# A nanobody against the ZU5 domain of human ankyrin-2

The target, the ZU5 domain of human ankyrin-2: KQDSNLIGPEGGVLSSTVVPQVQAVFPEGALTKRIRVGLQAQPMHSELVKKILGNKATFSPIVTLEPRRRKFHKPITMTIPVPKASSDVMLNGFGGDAPTLRLLCSITGGTTPAQWEDITGTTPLTFVNECVSFTTNVSARFWLIDC

The starting nanobody, numbered sequentially along its chain: QVQLVESGGGLVQPGGSLRLSCAASGFTFSNQLMTWVRQAPGKGPEWIADIFGKSARGRDDSTKGRFTISRDNAKNTLYLQMTSLKPEDTALYYCTALLLGDGPSGEPYFYRGPGTQVTVSS

Here is the predicted structure of the unmutated complex.
Amino acid sequence: KQDSNLIGPEGGVLSSTVVPQVQAVFPEGALTKRIRVGLQAQPMHSELVKKILGNKATFSPIVTLEPRRRKFHKPITMTIPVPKASSDVMLNGFGGDAPTLRLLCSITGGTTPAQWEDITGTTPLTFVNECVSFTTNVSARFWLIDC
Amino acid sequence: QVQLVESGGGLVQPGGSLRLSCAASGFTFSNQLMTWVRQAPGKGPEWIADIFGKSARGRDDSTKGRFTISRDNAKNTLYLQMTSLKPEDTALYYCTALLLGDGPSGEPYFYRGPGTQVTVSS
């Protein structure tokens, strides 16, 4: 359910075994001491989403990086699969525009109530190989919504 | 308990305007994804627009530019301003709330009101 590894000042990569496209990449110096970092990807139940919001609604896995609220000395890179509409939306690069996404972020939760923010306008997104990558200075929960 | 109650629907002529309201209670209104969804007879749901915090977004190409989602956090109320209404806008209009869970196993929960009917006809 959660994947974990020791990540130190040398950096490293942590990937989800549940959703292999989900990764957290720590550059050298992002952490100043060796800590255990956890990564969890929670896939969404697409049938419920589509029943309420329609066939074009898609949601990425909810991705959690632990420990929460950990600030990094350098930005780390998160990679999350892009939600794909299954009915009649053409994929990027094959006759359509790039998907419109919301990136939601919560730095709280666990020991305090979660507060989610839409950070799409303030966080540049890079689209590669059906995934979105972005950087973060802090551990948090992330969720992409292709409404 | 979570409640969403839509109002403001009715019969209107083509070209007309309506403002739908959705009164919300039972949750912290300001920190949730709120949406308007419509469903015409014999069709599946259509996600029209959503708003999260200050970020409002139109989703459906046929209503972009004509329908505007907004919210009033002091009144715990979601709005859909509809203009230039067309017969094909005839549908039952629902508001929905996506309550974003907390904790390691937190999954989102969707809530939907009973809807308000909009009929656009001469």

Every structure and every statement about binding here comes from prediction, not measurement.

## Trial 1: N31K, F52Y, D102S

Binder N31, in CDR1, hydrogen-bonds to the backbone of target A114 and W116. In CDR2, F52 rests on target L104, W116 and E117, and in CDR3, D102 contacts target P113 and A114. The predicted consequence of N31K, F52Y and D102S is far worse binding.

No reliable pose emerges, so the loss cannot be traced to particular contacts. The starting design remains the parent.

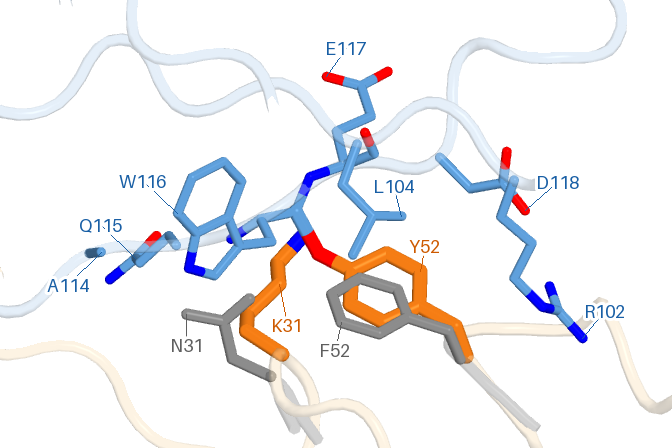
F52Y and N31K near target L104, A114 and W116, with old side chains gray, new ones orange and target residues blue. In every panel, a dashed line is a polar contact in that particular model; the text goes by what most predictions agree on, which may be fewer bonds.

## Trial 2: N31S, R57A, P104V

Besides the backbone-bonding N31, this trial changes binder R57, which lies against the like-charged target R102, and P104, which grazes target Q40, Q42 and R68. The model suggests that the substitutions lower affinity.

Binder S31 bonds to target W116 through its backbone, A57 scarcely reaches target R102, and V104 meets target E66. Binder D50 loses a hydrogen bond to target R102, but the contacts single out no cause. The parent stays.

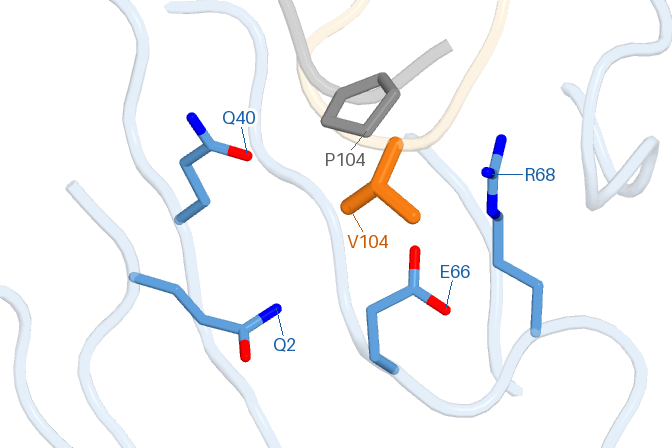
P104V with target Q2, Q40, E66 and R68.

## Trial 3: D102Y, S105N, P108F

In CDR3, D102 bonds to the backbone of target A114, S105 brushes target Q42, and P108 sits against target M44, I62 and W143. Carrying these substitutions, the modelled complex appears less stable than that of the parent, which is kept.

Binder Y102 loses the backbone bond, while N105 gains one with target Q42. Binder F108 touches target M44 and L48 but leaves I62 and W143, perhaps because its ring cannot fit where proline does.

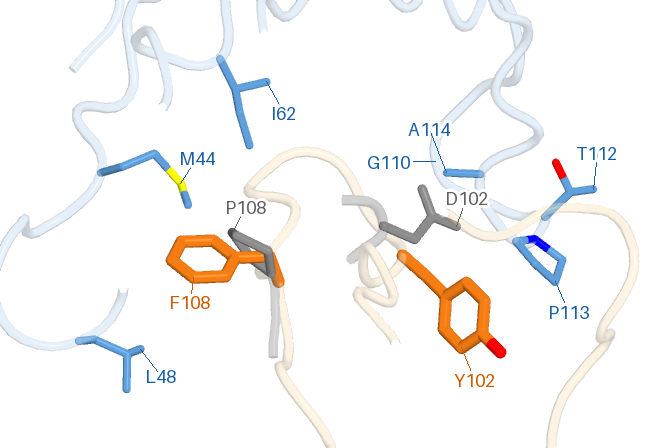
D102Y and P108F with target M44, L48, I62, P113 and A114.

## Trial 4: N31Y, F52Y, D102H

Binder N31, F52 and D102, which together contact target residues P113 to E117, now become two tyrosines and a histidine. Predicted affinity is roughly maintained relative to the parent.

The pose shifts. Binder Y31 lies on target Q115 and E117, and Y52 hydrogen-bonds to target R102 and D118. However, binder H102 has no lasting contact, and D50 loses its salt bridge to target R102. Gains plausibly offset losses, and the parent stands.

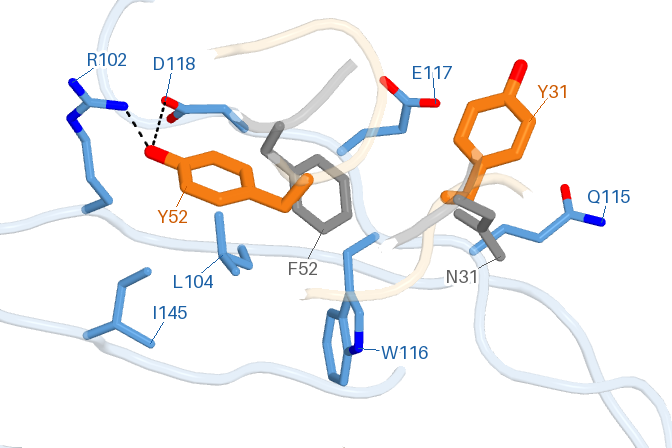
F52Y and N31Y with target R102, Q115, E117 and D118.

## Trial 5: R57L, G106D, F110L

Binder R57 adjoins target R102, G106 makes a backbone hydrogen bond with target R141, and F110 covers target V49, I52, L53 and F59. In this variant, interaction with the target is predicted to be disfavoured.

Binder L57 hardly meets the target, D106 bonds to target Q40 and Q42, and L110 keeps the three helical residues but loses target F59. The pose also moves, so the cost may be spread across the interface. Nothing is carried forward.

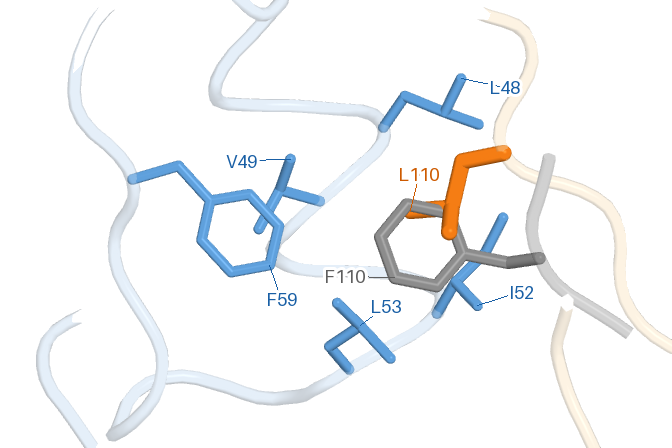
F110L with target V49, I52, L53 and F59.

## Trial 6: A56Y, L100I, F110Y

Binder A56 grazes target R102, L100 lies on target W116 and W143, and F110 faces the target helix. With these substitutions, the binder is predicted to bind less tightly, and the parent is retained.

Binder Y56 remains peripheral, while I100 adds contact with target I62 and a backbone bond to A114. Binder Y110 bonds to the backbone of target I52 but leaves V49 and F59. A hydroxyl may suit this nonpolar patch poorly, though its effect is not isolated.

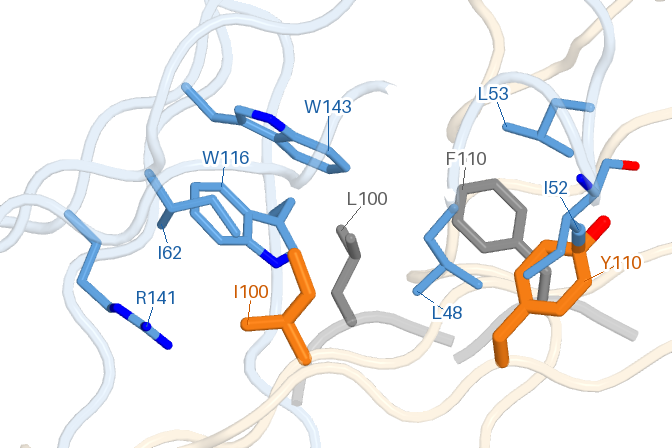
L100I and F110Y with target I52, L53, I62, W116 and W143.

## Trial 7: P104V, F110I

Binder P104 sits at the rim near target Q40, while F110 spans the target helix and F59. Predicted binding holds about level after P104V and F110I.

Binder V104 makes only glancing contacts, and I110 retains target V49, I52 and L53. Hydrophobic cover of the helix may therefore matter more than an aromatic ring or contact with target F59. The parent is unchanged.

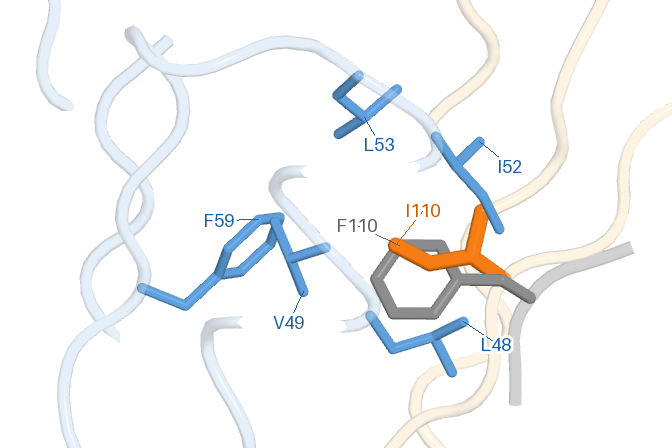
F110I with target V49, I52, L53 and F59.

## Trial 8: N31D, R57A

Binder N31 bonds to target A114 and W116, and R57 places a positive charge beside target R102. The model suggests that N31D and R57A leave affinity about where it was.

Both new residues only skim the target, but binder Q32 picks up a bond to the backbone of target A114. That bond and reduced charge repulsion may compensate for the lost contacts. Neither substitution is kept.

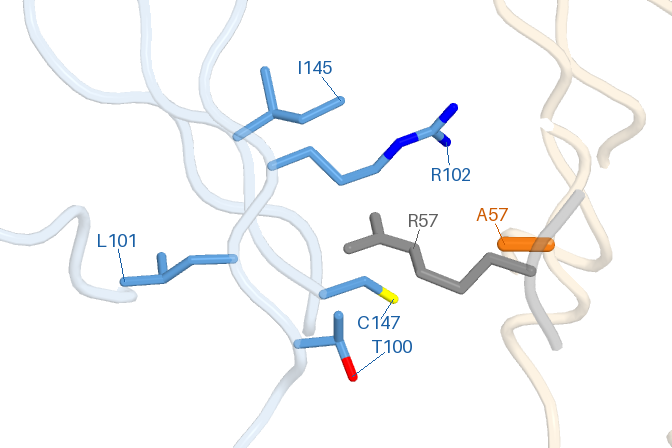
R57A with target T100, L101 and R102.

## Trial 9: I51D, R59L, L100I

Binder I51 grazes target R102, R59 touches target C147, and L100 rests on target W116 and W143. Carrying these substitutions, the modelled complex appears more stable, and the variant becomes the parent.

Binder D51 and L59 make no persistent contact. I100 keeps both tryptophans, reaches target I62 and pairs its backbone with target A114, while binder S30 gains bonds to target Q115. The β-branched isoleucine may seat CDR3 better, although it arrives with two other changes and does not rescue trial 6.

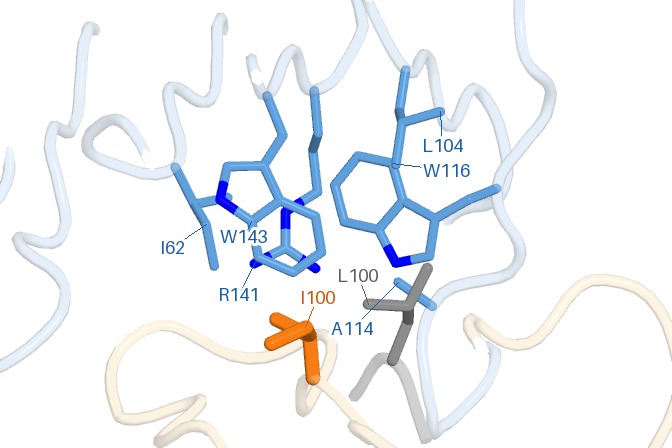
L100I with target I62, A114, W116 and W143.

## Trial 10: R57W, I100L, D102H

In the new parent, R57 lies near target R102, I100 contacts both target tryptophans, and D102 now forms salt bridges with target R68 and R141. Following these substitutions, computed affinity decreases.

Binder W57 rests on target T100, L100 loses target W143 and the backbone bond to A114, and H102 finds no stable partner. Removing an anion from between two arginines is a plausible cost, as is the altered fit at position 100. The parent stays.

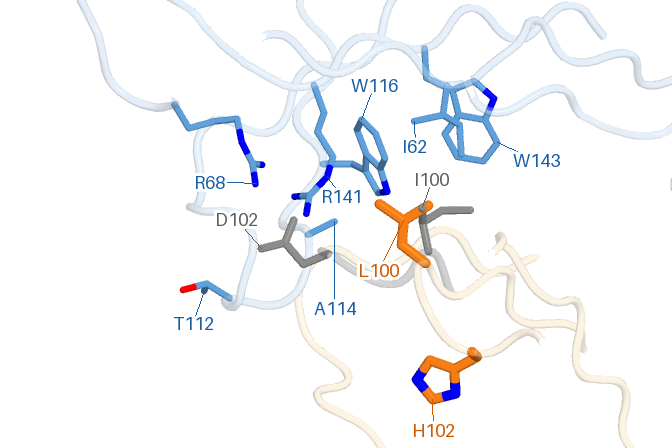
I100L and D102H with target R68, A114, W116, R141 and W143.

## Trial 11: L59R, G101P

Binder L59 has no lasting target contact, and G101 makes a backbone hydrogen bond with target R141. Under L59R and G101P, the interaction is predicted to be favoured, and both are carried forward.

The restored R59 merely brushes target K56 and D97, and P101 keeps the bond to target R141. The contacts do not explain the gain. Proline may stiffen CDR3 in its bound shape, reducing the entropic cost of association.

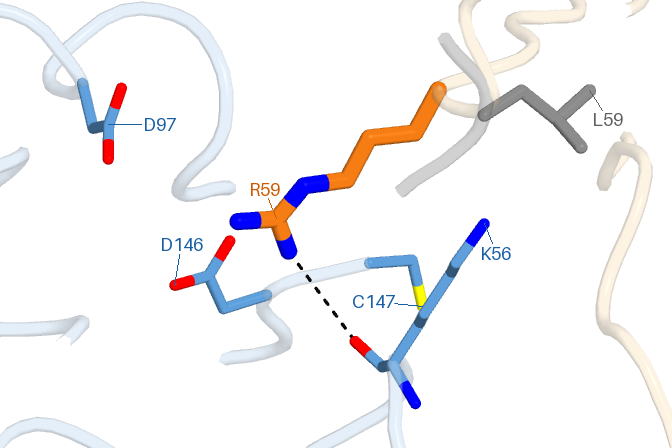
L59R with target K56, D97, D146 and C147.

## Trial 12: F52I, P104V, G106V

Binder F52 lies on target L104 and W116, while P104 and G106 make backbone bonds with target Q40 and Q42, respectively. With these substitutions, the binder is expected to bind more tightly, and it becomes the parent.

Binder I52 keeps only target L104, V104 preserves its bond, and V106 scarcely touches target Q42. Binder D102 trades a backbone bond with target R68 for one with T112. Added contact does not account for the result, but β-branched residues might restrain the loops usefully.

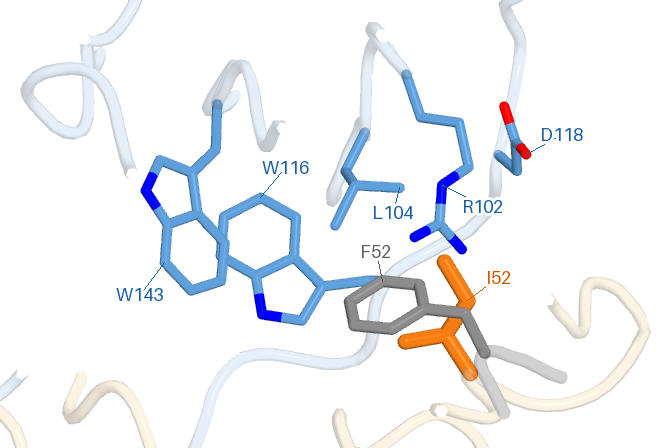
F52I with target R102, L104 and W116.

## Trial 13: D102Y, V104Y

Binder D102 forms a salt bridge with target R68 and hydrogen bonds with G110 and T112, while binder V104 bonds to target Q40. The predicted consequence of two tyrosines here is worse binding.

Binder Y102 lies against target R68, G110 and T111, and Y104 reaches target K1, Q2 and Q40. The added packing apparently fails to repay the lost charge pair. The parent is kept.

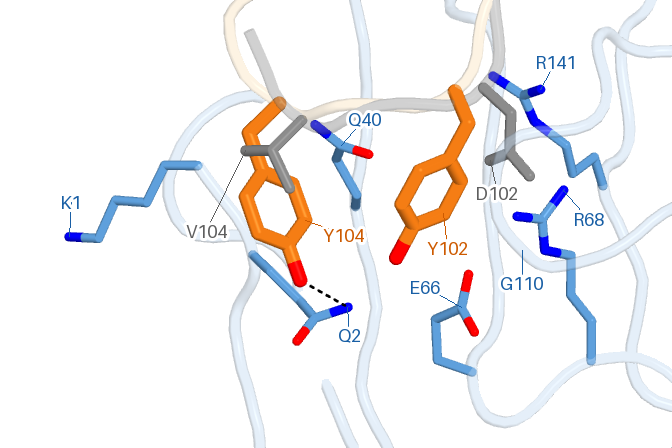
D102Y and V104Y with target K1, Q2, Q40, R68 and G110.

## Trial 14: S55H, I100Y

Binder S55 hydrogen-bonds to target D118, and I100 nestles among target I62, W116 and W143. The model suggests that S55H and I100Y leave affinity far lower than before.

The pose shifts and binder H55 loses steady contact. Y100 touches target I62 and A114 but gives up both tryptophans and its backbone bond. Tyrosine is probably too large for this site, though the histidine may share the blame. Both are discarded.

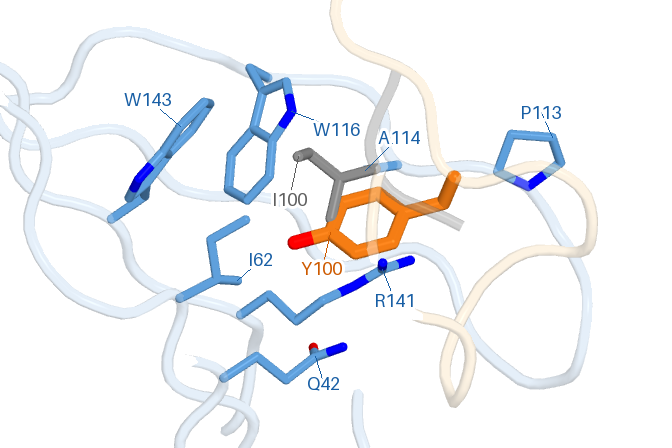
I100Y with target I62, A114, W116 and W143.

## Trial 15: R57E, D102Y, F110I

Binder R57 bonds to the backbone of target T100 beside R102, binder D102 pairs with target R68, and F110 covers target L48, V49, I52 and L53. Carrying these substitutions, the modelled complex appears less stable, and the parent stands.

Binder E57 makes no lasting contact despite its complementary charge, and I110 loses target L53. Y102 hydrogen-bonds to target R68 but cannot form a salt bridge, a likely cost shared with trial 13.

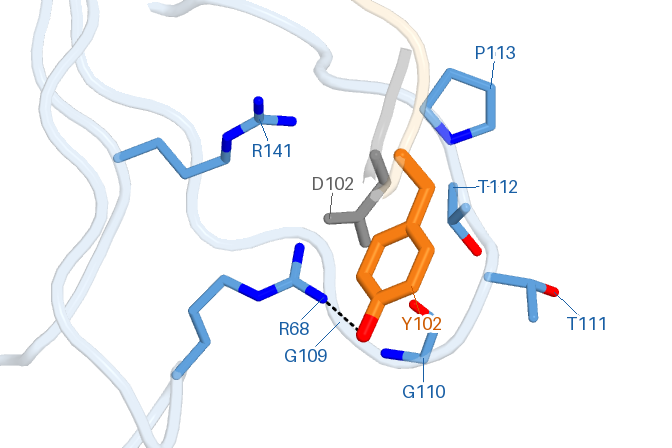
D102Y with target R68, G110 and T111.

## The final design

The best design comes from trial 12 and is predicted to bind far better than the start. It carries I51D, F52I, L100I, G101P, P104V and G106V.

Its sequence: QVQLVESGGGLVQPGGSLRLSCAASGFTFSNQLMTWVRQAPGKGPEWIADDIGKSARGRDDSTKGRFTISRDNAKNTLYLQMTSLKPEDTALYYCTALLIPDGVSVEPYFYRGPGTQVTVSS

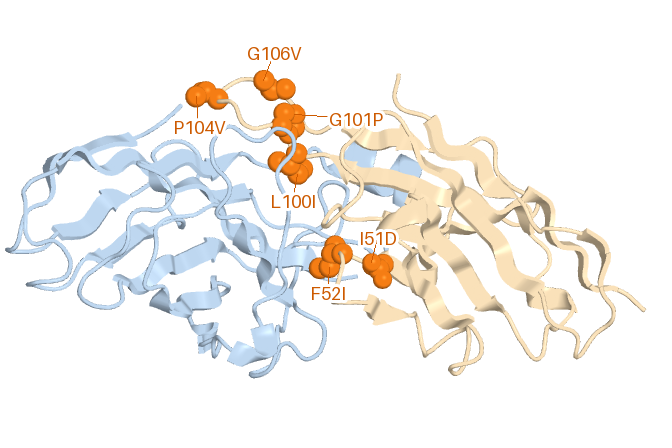
The final complex, with the target pale blue, the binder pale orange and side chains that differ from the start as orange spheres.

## What the target wants from a binder

The predictions favour two hydrophobic anchors. Isoleucine at binder position 100 fits against target I62, W116 and W143, with binder L33 and L98 covering target F59 and W143. Binder F110, assisted by framework V37, P45 and W47, engages the target helix around L53. Isoleucine at 110 is tolerated in one setting, but no variant replacing the phenylalanine is predicted to improve binding.

Around these anchors, the favoured design pairs acids with target arginines: binder D50 with target R102, and binder D102 with target R68. Binder residues 30 to 32 hydrogen-bond along target A114 to W116, and the small binder S55 meets target D118. Proline at binder 101 and β-branched residues at 52, 104 and 106 accompany predicted gains, although none is tested alone.

The predictions argue against aromatic bulk at binder 100 or 108, a hydroxyl at 110, and removal of the acid at 102 once it has an arginine partner. Since every trial combines substitutions, these remain inferences, but they point toward compact side chains that fit and preserve charge pairs.